This is a binder design problem against a DUF1569 domain-containing protein from Ignavibacteriaceae.

Target sequence: MTPEVYFEKLNQLKADQKPLWGKMTPQHMVEHLYKAVQSSINEISLDVYTEERKIPVLKKLFLGDRALPKEFMNPAIGPELMHLEFEDLNNAITELKNVMQRYKQFFMDNPSVKTAHPVFGYLNKEEWDIFHKKHFTHHLSQFGIPD

Starting binder: MAAPDDDLDDDDLEELLREFRRAMRRMFRRLRRMSPSGRELARIYEAQLRELEREFRKGGTDPADVLQANIFAFGDFQFEFAYARRRRRRRRRR

The predicted pose of the binder on its target:
Amino acid sequence: MTPEVYFEKLNQLKADQKPLWGKMTPQHMVEHLYKAVQSSINEISLDVYTEERKIPVLKKLFLGDRALPKEFMNPAIGPELMHLEFEDLNNAITELKNVMQRYKQFFMDNPSVKTAHPVFGYLNKEEWDIFHKKHFTHHLSQFGIPD
Amino acid sequence: MAAPDDDLDDDDLEELLREFRRAMRRMFRRLRRMSPSGRELARIYEAQLRELEREFRKGGTDPADVLQANIFAFGDFQFEFAYARRRRRRRRRR
């Protein structure tokens, strides 16, 4: 993950922008990505739900070039179920940029560390970079921002 | 095409999906016990999984896409749930 590429993409968001599908606002999407990055550096701990023997095949299949299905909606992300934590979109973008810099520093300081993903198990930086690229690409596309 | 596709058939992908769904059900049982908001979120996510399953049964959706959608949706749910749980613990420690 190269944070600077996403900084320019995030700056394209407008507070009143409507998504191309689903019901989330730009701030709900930004705060969701913030929580995902925060979790990848163990600022919030996650459990692993996948049997250890299955993890290698799931990583091989899905932690690579296969794109997420288009227009997939996640009901956990949106005004009905999420509480917004930040004052406005600009503040949320600032906090997302900050956690992305903490992500970079975390793996620079701990190059061999692995942290938990609920399905893929313990991931290193390279694996998390692939995950976050897929995750950011999907949610940014919901607002018409291409990869 | 990737070599893993040659090594796994549709029956293998179906088995992985079933096992993953069992893991998700264990997590949903925990969520339902924790809060009324947790029960509502579990209901909504389960409805989405049923919709994805219906699309798969129509034969218009690649089983791998169904499985990937479920994995990433579950991950998204876990990022939100863990965050909300941490916030509730902080409020209760007054």

The structures and the verdicts below were all computed, not measured in a laboratory, so each is a prediction about binding.

The first mutant carried two changes in the binder's third helix, Ala73 to Ile and Glu80 to Arg. Ala73 had rested against the target's Phe72. Glu80 had formed a salt bridge with the target's Lys35, hydrogen-bonded to its His32 and lain against its Met82. The mutant ranked worse than the starting design, which stayed the baseline. Ile73 made only slight contact with the target's Phe72 and Met73, while Arg80 lay against its Ile77, Leu81 and Met82. A likely reason is charge: arginine, itself positive, cannot pair with Lys35.

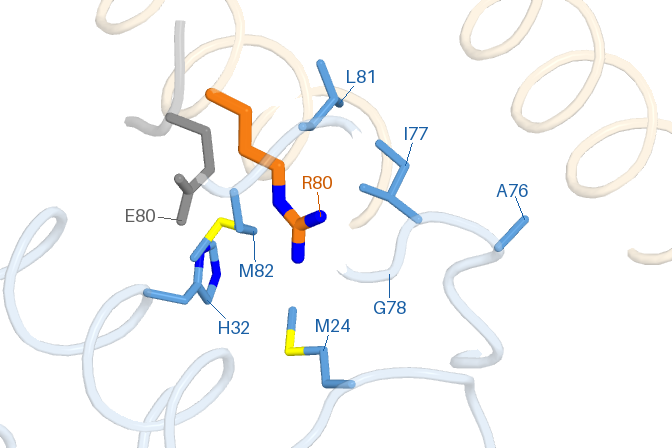
Close-up of Glu80 to Arg, with the old side chain in gray, the new one in orange and target residues, including His32, Leu81 and Met82, in blue. Dashes in these pictures mark polar contacts in a single prediction; the text counts only contacts that most of the models share.

The next mutant combined Gln48 to Arg in helix 2 with Ile71 to Val and Phe72 to Ala in helix 3. Gln48 had touched the target's Pro75. Ile71 had sat among its Phe62, Val119 and Phe120, and Phe72 among its Leu68, Phe120, Phe131 and Lys134. The model called the trio neutral, and the baseline was kept. Val71 held all three of its predecessor's contacts, but Ala72 kept only a faint touch on Leu68 and Asn74. A new salt bridge between the binder's Asp7 and the target's Lys60 may have offset part of that loss.

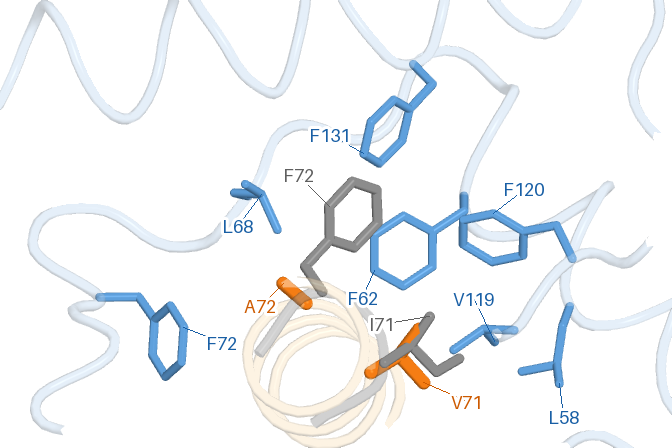
Close-up of Ile71 to Val and Phe72 to Ala, with target residues including Phe62, Leu68, Phe120 and Phe131.

Gln48 to Arg was then tried again, this time with Asp62 to Thr, in the loop before helix 3, and Tyr83 to Ala, late in that helix. Asp62 had formed a salt bridge with the target's Arg66, and Tyr83 had packed among its Lys35, Ile44 and Glu85. This mutant scored about level with the baseline, which did not change. Arg48 still met Pro75, though near the like-charged Lys23 of the target. Thr62 had no lasting contact, and Ala83 kept only Lys35. Perhaps these side chains sat where little depended on them.

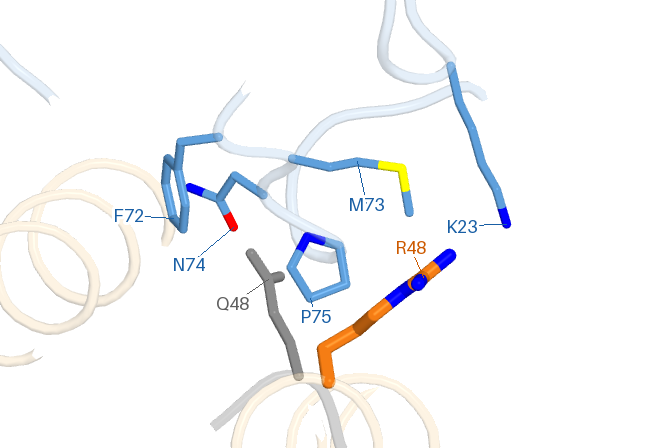
Close-up of Gln48 to Arg, with target residues including Lys23, Met73 and Pro75.

Another mutant paired Tyr83 to Ala with Pro4 to Arg, near the binder's start, and Asp65 to Glu in helix 3. Pro4 had touched the target's Lys60, while Asp65 had bridged to its Arg66 and rested on its Pro69. Again the prediction was neutral, and nothing was carried forward. Arg4 found no steady partner, Glu65 kept Pro69 but lost the salt bridge, and Ala83 again held Lys35. Asp7 gained a salt bridge with the target's Lys60, which may have compensated in part.

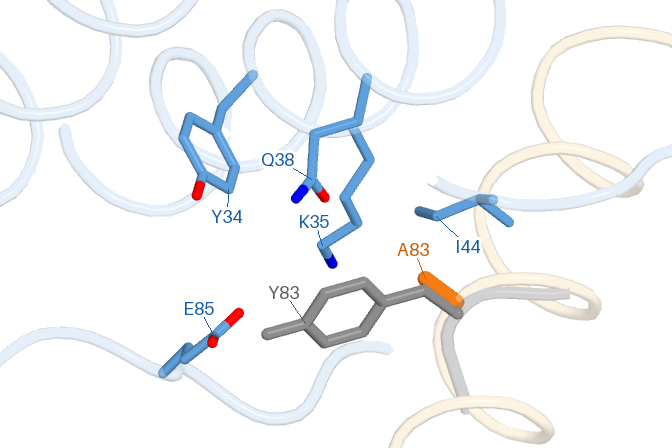
Close-up of Tyr83 to Ala, with target residues including Lys35, Ile44 and Glu85.

Next came Met27 to Gln in helix 1, with Glu40 to Arg and Gly59 to Gln in helix 2. Met27 had lain against the target's Tyr49; the other two residues had touched nothing on the target. By the model, this mutant was more likely to bind, and it became the new baseline. Gln27 hydrogen-bonded to Tyr49, Arg40 just reached the target's Glu80, and Gln59 stayed clear of the target. The polar partner for Tyr49's hydroxyl is a plausible reason, though the three changes were never separated.

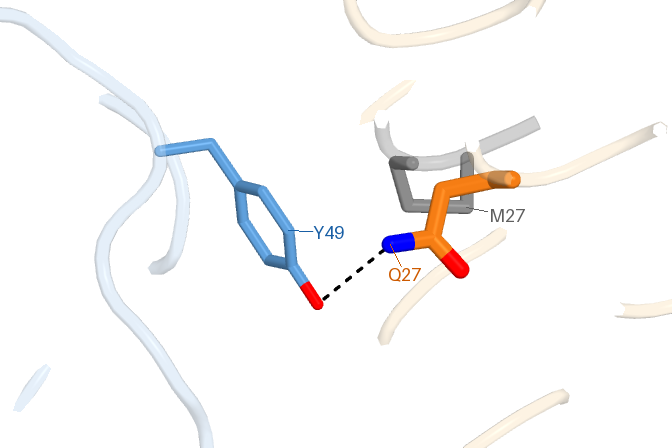
Close-up of Met27 to Gln beside the target's Tyr49.

On that new baseline, Met1 to Asp was combined with Glu80 to Asp. Met1, in the opening loop, had only grazed the target's Val57, whereas Glu80 still served His32, Lys35 and Met82 as before. The mutant scored below the baseline and was set aside. Asp80 kept both the hydrogen bond to His32 and the salt bridge to Lys35, but no longer packed against Lys35 or Met82. Aspartate is one carbon shorter than glutamate, which may explain the lost packing.

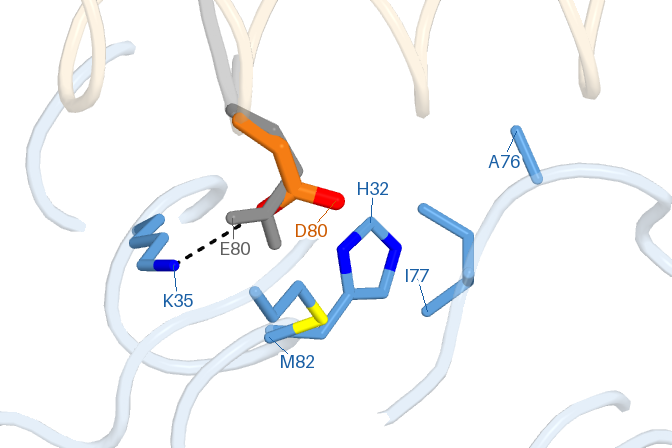
Close-up of Glu80 to Asp, with target residues including His32, Lys35 and Met82.

Helix 3 changed again with Phe79 to Ile and Tyr83 to Ala. Phe79 had been packed among the target's Ala36, Ser39, Leu46 and Phe131; Tyr83 had kept its contacts with Lys35, Ile44 and Glu85. This pair was predicted to be beneficial and was carried forward as the baseline. Ile79 met Lys35 and Ala36, and Ala83 kept Lys35. Elsewhere, the side chain of the binder's Gln48 gained a hydrogen bond to the backbone of the target's Pro75. Smaller side chains may have let the helix settle better, but the contacts alone do not prove it.

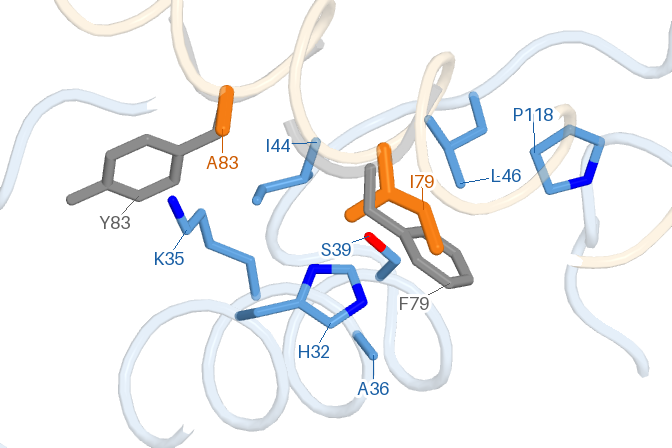
Close-up of Phe79 to Ile and Tyr83 to Ala, with target residues including Lys35, Ala36, Ser39 and Ile44.

The following mutant took Gln27 to Arg, Phe56 to Trp near the end of helix 2, and Asp62 to Tyr. Gln27 had been in contact with the target's Tyr49, Phe56 had lightly touched its Phe72, and Asp62 had bridged to its Arg66. It ranked worse, so the baseline stood. Arg27 only skimmed Tyr49, while Trp56 and Tyr62 had no steady contact. Tyrosine carries no charge with which to replace the salt bridge to Arg66, which may have contributed.

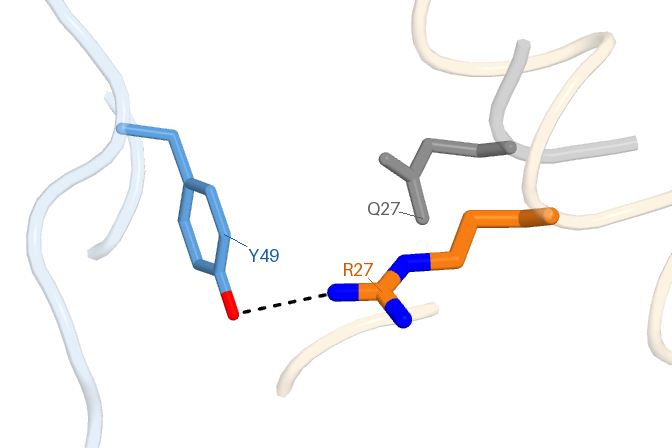
Close-up of Gln27 to Arg near the target's Tyr49, with the old binder laid onto the new pose.

Phe56 was changed once more, now to Ile, together with Asp76 to Glu in helix 3. Asp76 had hydrogen-bonded to the target's His32, Asn74 and His135. The model judged the mutant deleterious, and it was dropped. Ile56 lost the light touch on Phe72. Glu76, however, kept all three hydrogen bonds and added one to His139, so the contacts at this position do not explain the result. The longer acid may simply fit less comfortably.

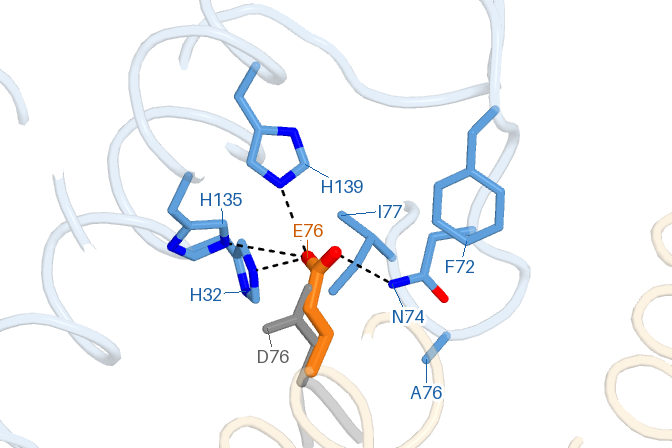
Close-up of Asp76 to Glu, with target residues including His32, Asn74, His135 and His139.

Then Ile79 became Asn and Arg86, near the end of helix 3, became Gln. Ile79 had rested on the target's Lys35 and Ala36, and Arg86 had only lightly touched its Gln38 and Glu43. The mutant scored above the baseline and replaced it. Asn79's side chain hydrogen-bonded to the backbone of Lys35, and the residue also bonded to Ser39. Gln86's side chain reached the backbone of Glu43. Both replacements are polar and uncharged, which suits such partners, although their separate shares are unknown.

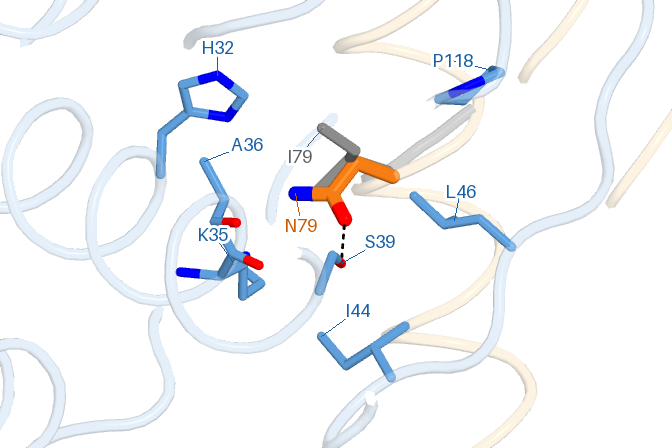
Close-up of Ile79 to Asn, with target residues including Lys35, Ala36 and Ser39.

Helix 2 was the site of the next pair, Ala47 to Gly and Leu52 to Ile. Ala47 had no target contact, and Leu52 had lain against the target's Phe72. This mutant was less likely to bind, by the model, and the baseline remained in place. Ile52 turned up against Pro75 instead, and Gln48 lost its hydrogen bond to that proline's backbone. Glycine makes helices more flexible, so a looser helix 2 is one possible cause.

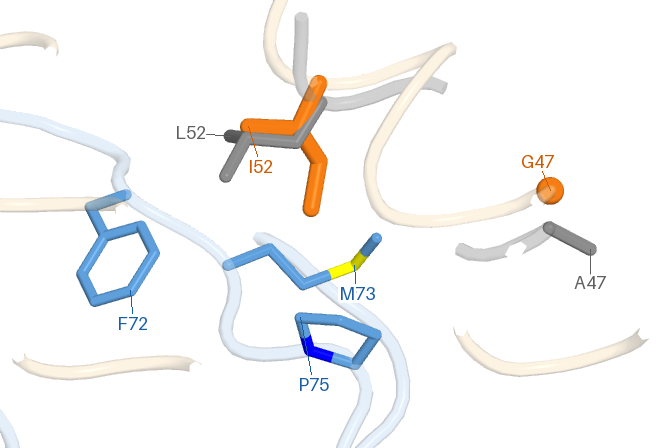
Close-up of Leu52 to Ile and Ala47 to Gly, with the target's Phe72, Met73 and Pro75.

Two larger side chains came next in helix 3: Ala73 to Leu and Phe77 to Trp. Ala73 had been touching the target's Pro75, and Phe77 its Leu81. The prediction was deleterious, leaving the baseline as it was. Leu73 moved onto Phe72, and Trp77 had no steady contact at all. The added bulk may have been hard to fit here.

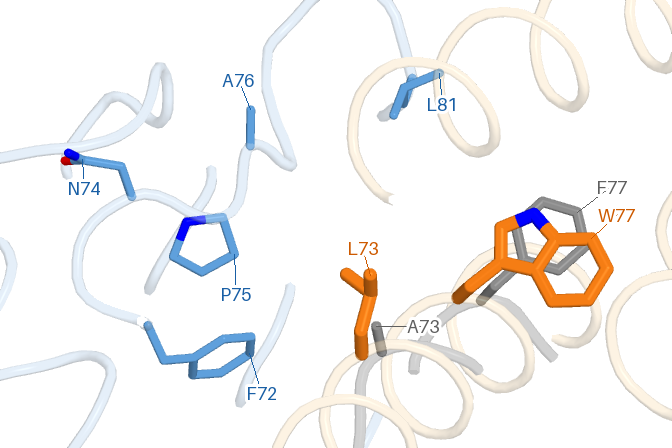
Close-up of Ala73 to Leu and Phe77 to Trp, with target residues including Phe72, Pro75 and Leu81.

Aromatic residues were also placed in helix 2, through Leu41 to Tyr and Tyr45 to Trp. Leu41 had packed against the target's Leu81, and Tyr45 against its Pro75 and Ala76. The mutant ranked below the baseline, which was retained. Both newcomers kept their predecessors' contacts, so these do not account for the drop. Gln48's hydrogen bond to the backbone of Pro75 did vanish, perhaps because the larger side chains shifted the helix.

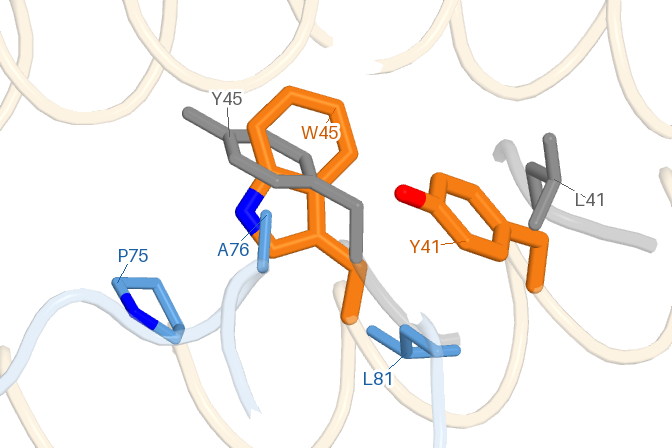
Close-up of Tyr45 to Trp and Leu41 to Tyr, with the target's Pro75, Ala76 and Leu81.

Phe72 to Val and Phe77 to Leu trimmed two aromatics in helix 3. Phe72 had been lodged among the target's Leu68, Phe120, Phe131 and Lys134, and Phe77 still met Leu81. The mutant scored far below the baseline and was rejected. Val72 touched Phe62, Leu68 and Phe72 of the target but lost Phe120 and Phe131, while Leu77 only glanced off Ala76. Lost aromatic packing is a reasonable suspect, yet Phe72 to Ala had been neutral in other company, so Phe72 cannot take the blame alone.

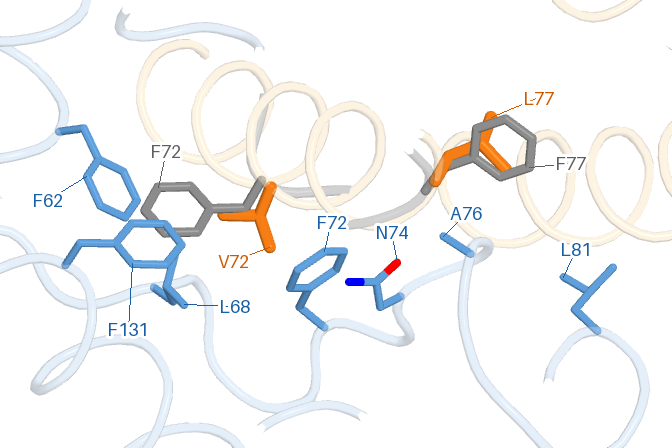
Close-up of Phe72 to Val and Phe77 to Leu, with target residues including Phe62, Leu68, Leu81 and Phe131.

One more mutant joined Phe20 to Asn in helix 1 with Glu80 to Lys. Phe20 had packed on the target's Val119, and Glu80 had kept its salt bridge to Lys35 and hydrogen bond to His32. It ranked far worse, and the baseline held. Asn20 scarcely met Val119. Lys80's side chain hydrogen-bonded to the backbone of Ala76 and packed on Met82, but could not pair with the like-charged Lys35. Lost charge pairing and a polar residue facing valine may both have hurt.

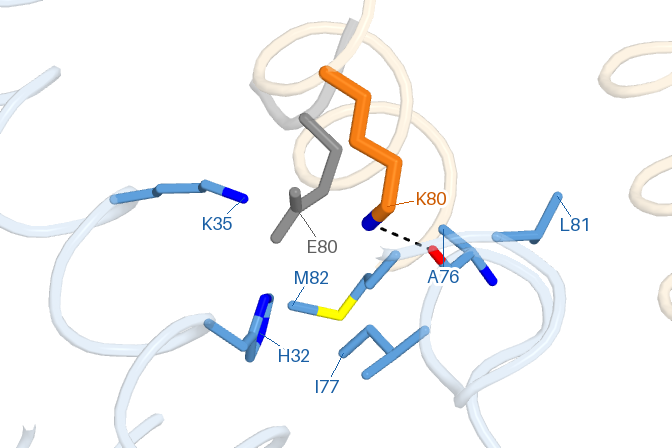
Close-up of Glu80 to Lys, with target residues including His32, Lys35, Ala76 and Met82.

The overall best was therefore the mutant with Asn79 and Gln86, which also carried Gln27, Arg40, Gln59 and Ala83. It was predicted to be far better than the starting design.

Final binder: MAAPDDDLDDDDLEELLREFRRAMRRQFRRLRRMSPSGRRLARIYEAQLRELEREFRKQGTDPADVLQANIFAFGDFQNEFAAARQRRRRRRRR

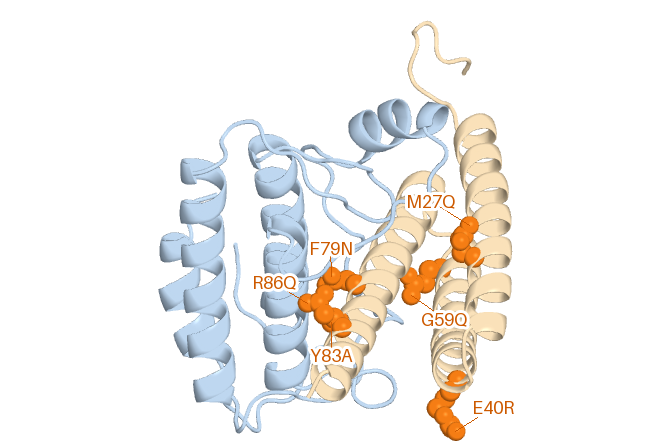
The whole final complex, with the target in pale blue, the binder in pale orange and the side chains that differ from the start as orange spheres.

What the predictions favor is a third helix that mixes acids, small polar residues and aromatics, each in its place. The clearest lesson is at binder position 80. Glutamate there pairs with the target's Lys35 and His32, and arginine, lysine and even the shorter aspartate all came in mutants that ranked worse. Nearby, Asp76 serves His32, Asn74 and His135, and lengthening it to glutamate did not help. Position 79 did well with asparagine, which answers Lys35's backbone and Ser39, and glutamine at 86 may help in the same way. In helix 1, glutamine at 27 suits Tyr49 better than arginine seemed to, and Phe20 offers Val119 a greasy partner.

The predictions also favor keeping Ala73 small, Phe77 as phenylalanine, and Leu41, Tyr45 and Leu52 as they are, since changes there came only in poorer mutants. Each was tested in company, so those lessons are tentative. Phe72 fills a greasy, aromatic pocket and is sensibly kept, though its loss was tolerated once. Positions 48, 65 and 83 look more forgiving, as does 62, where threonine passed but tyrosine came in a poorer mutant. Above all, avoid positive charge facing Lys35, and be wary of extra bulk where helices 2 and 3 meet the target's Phe72 to Leu81 stretch.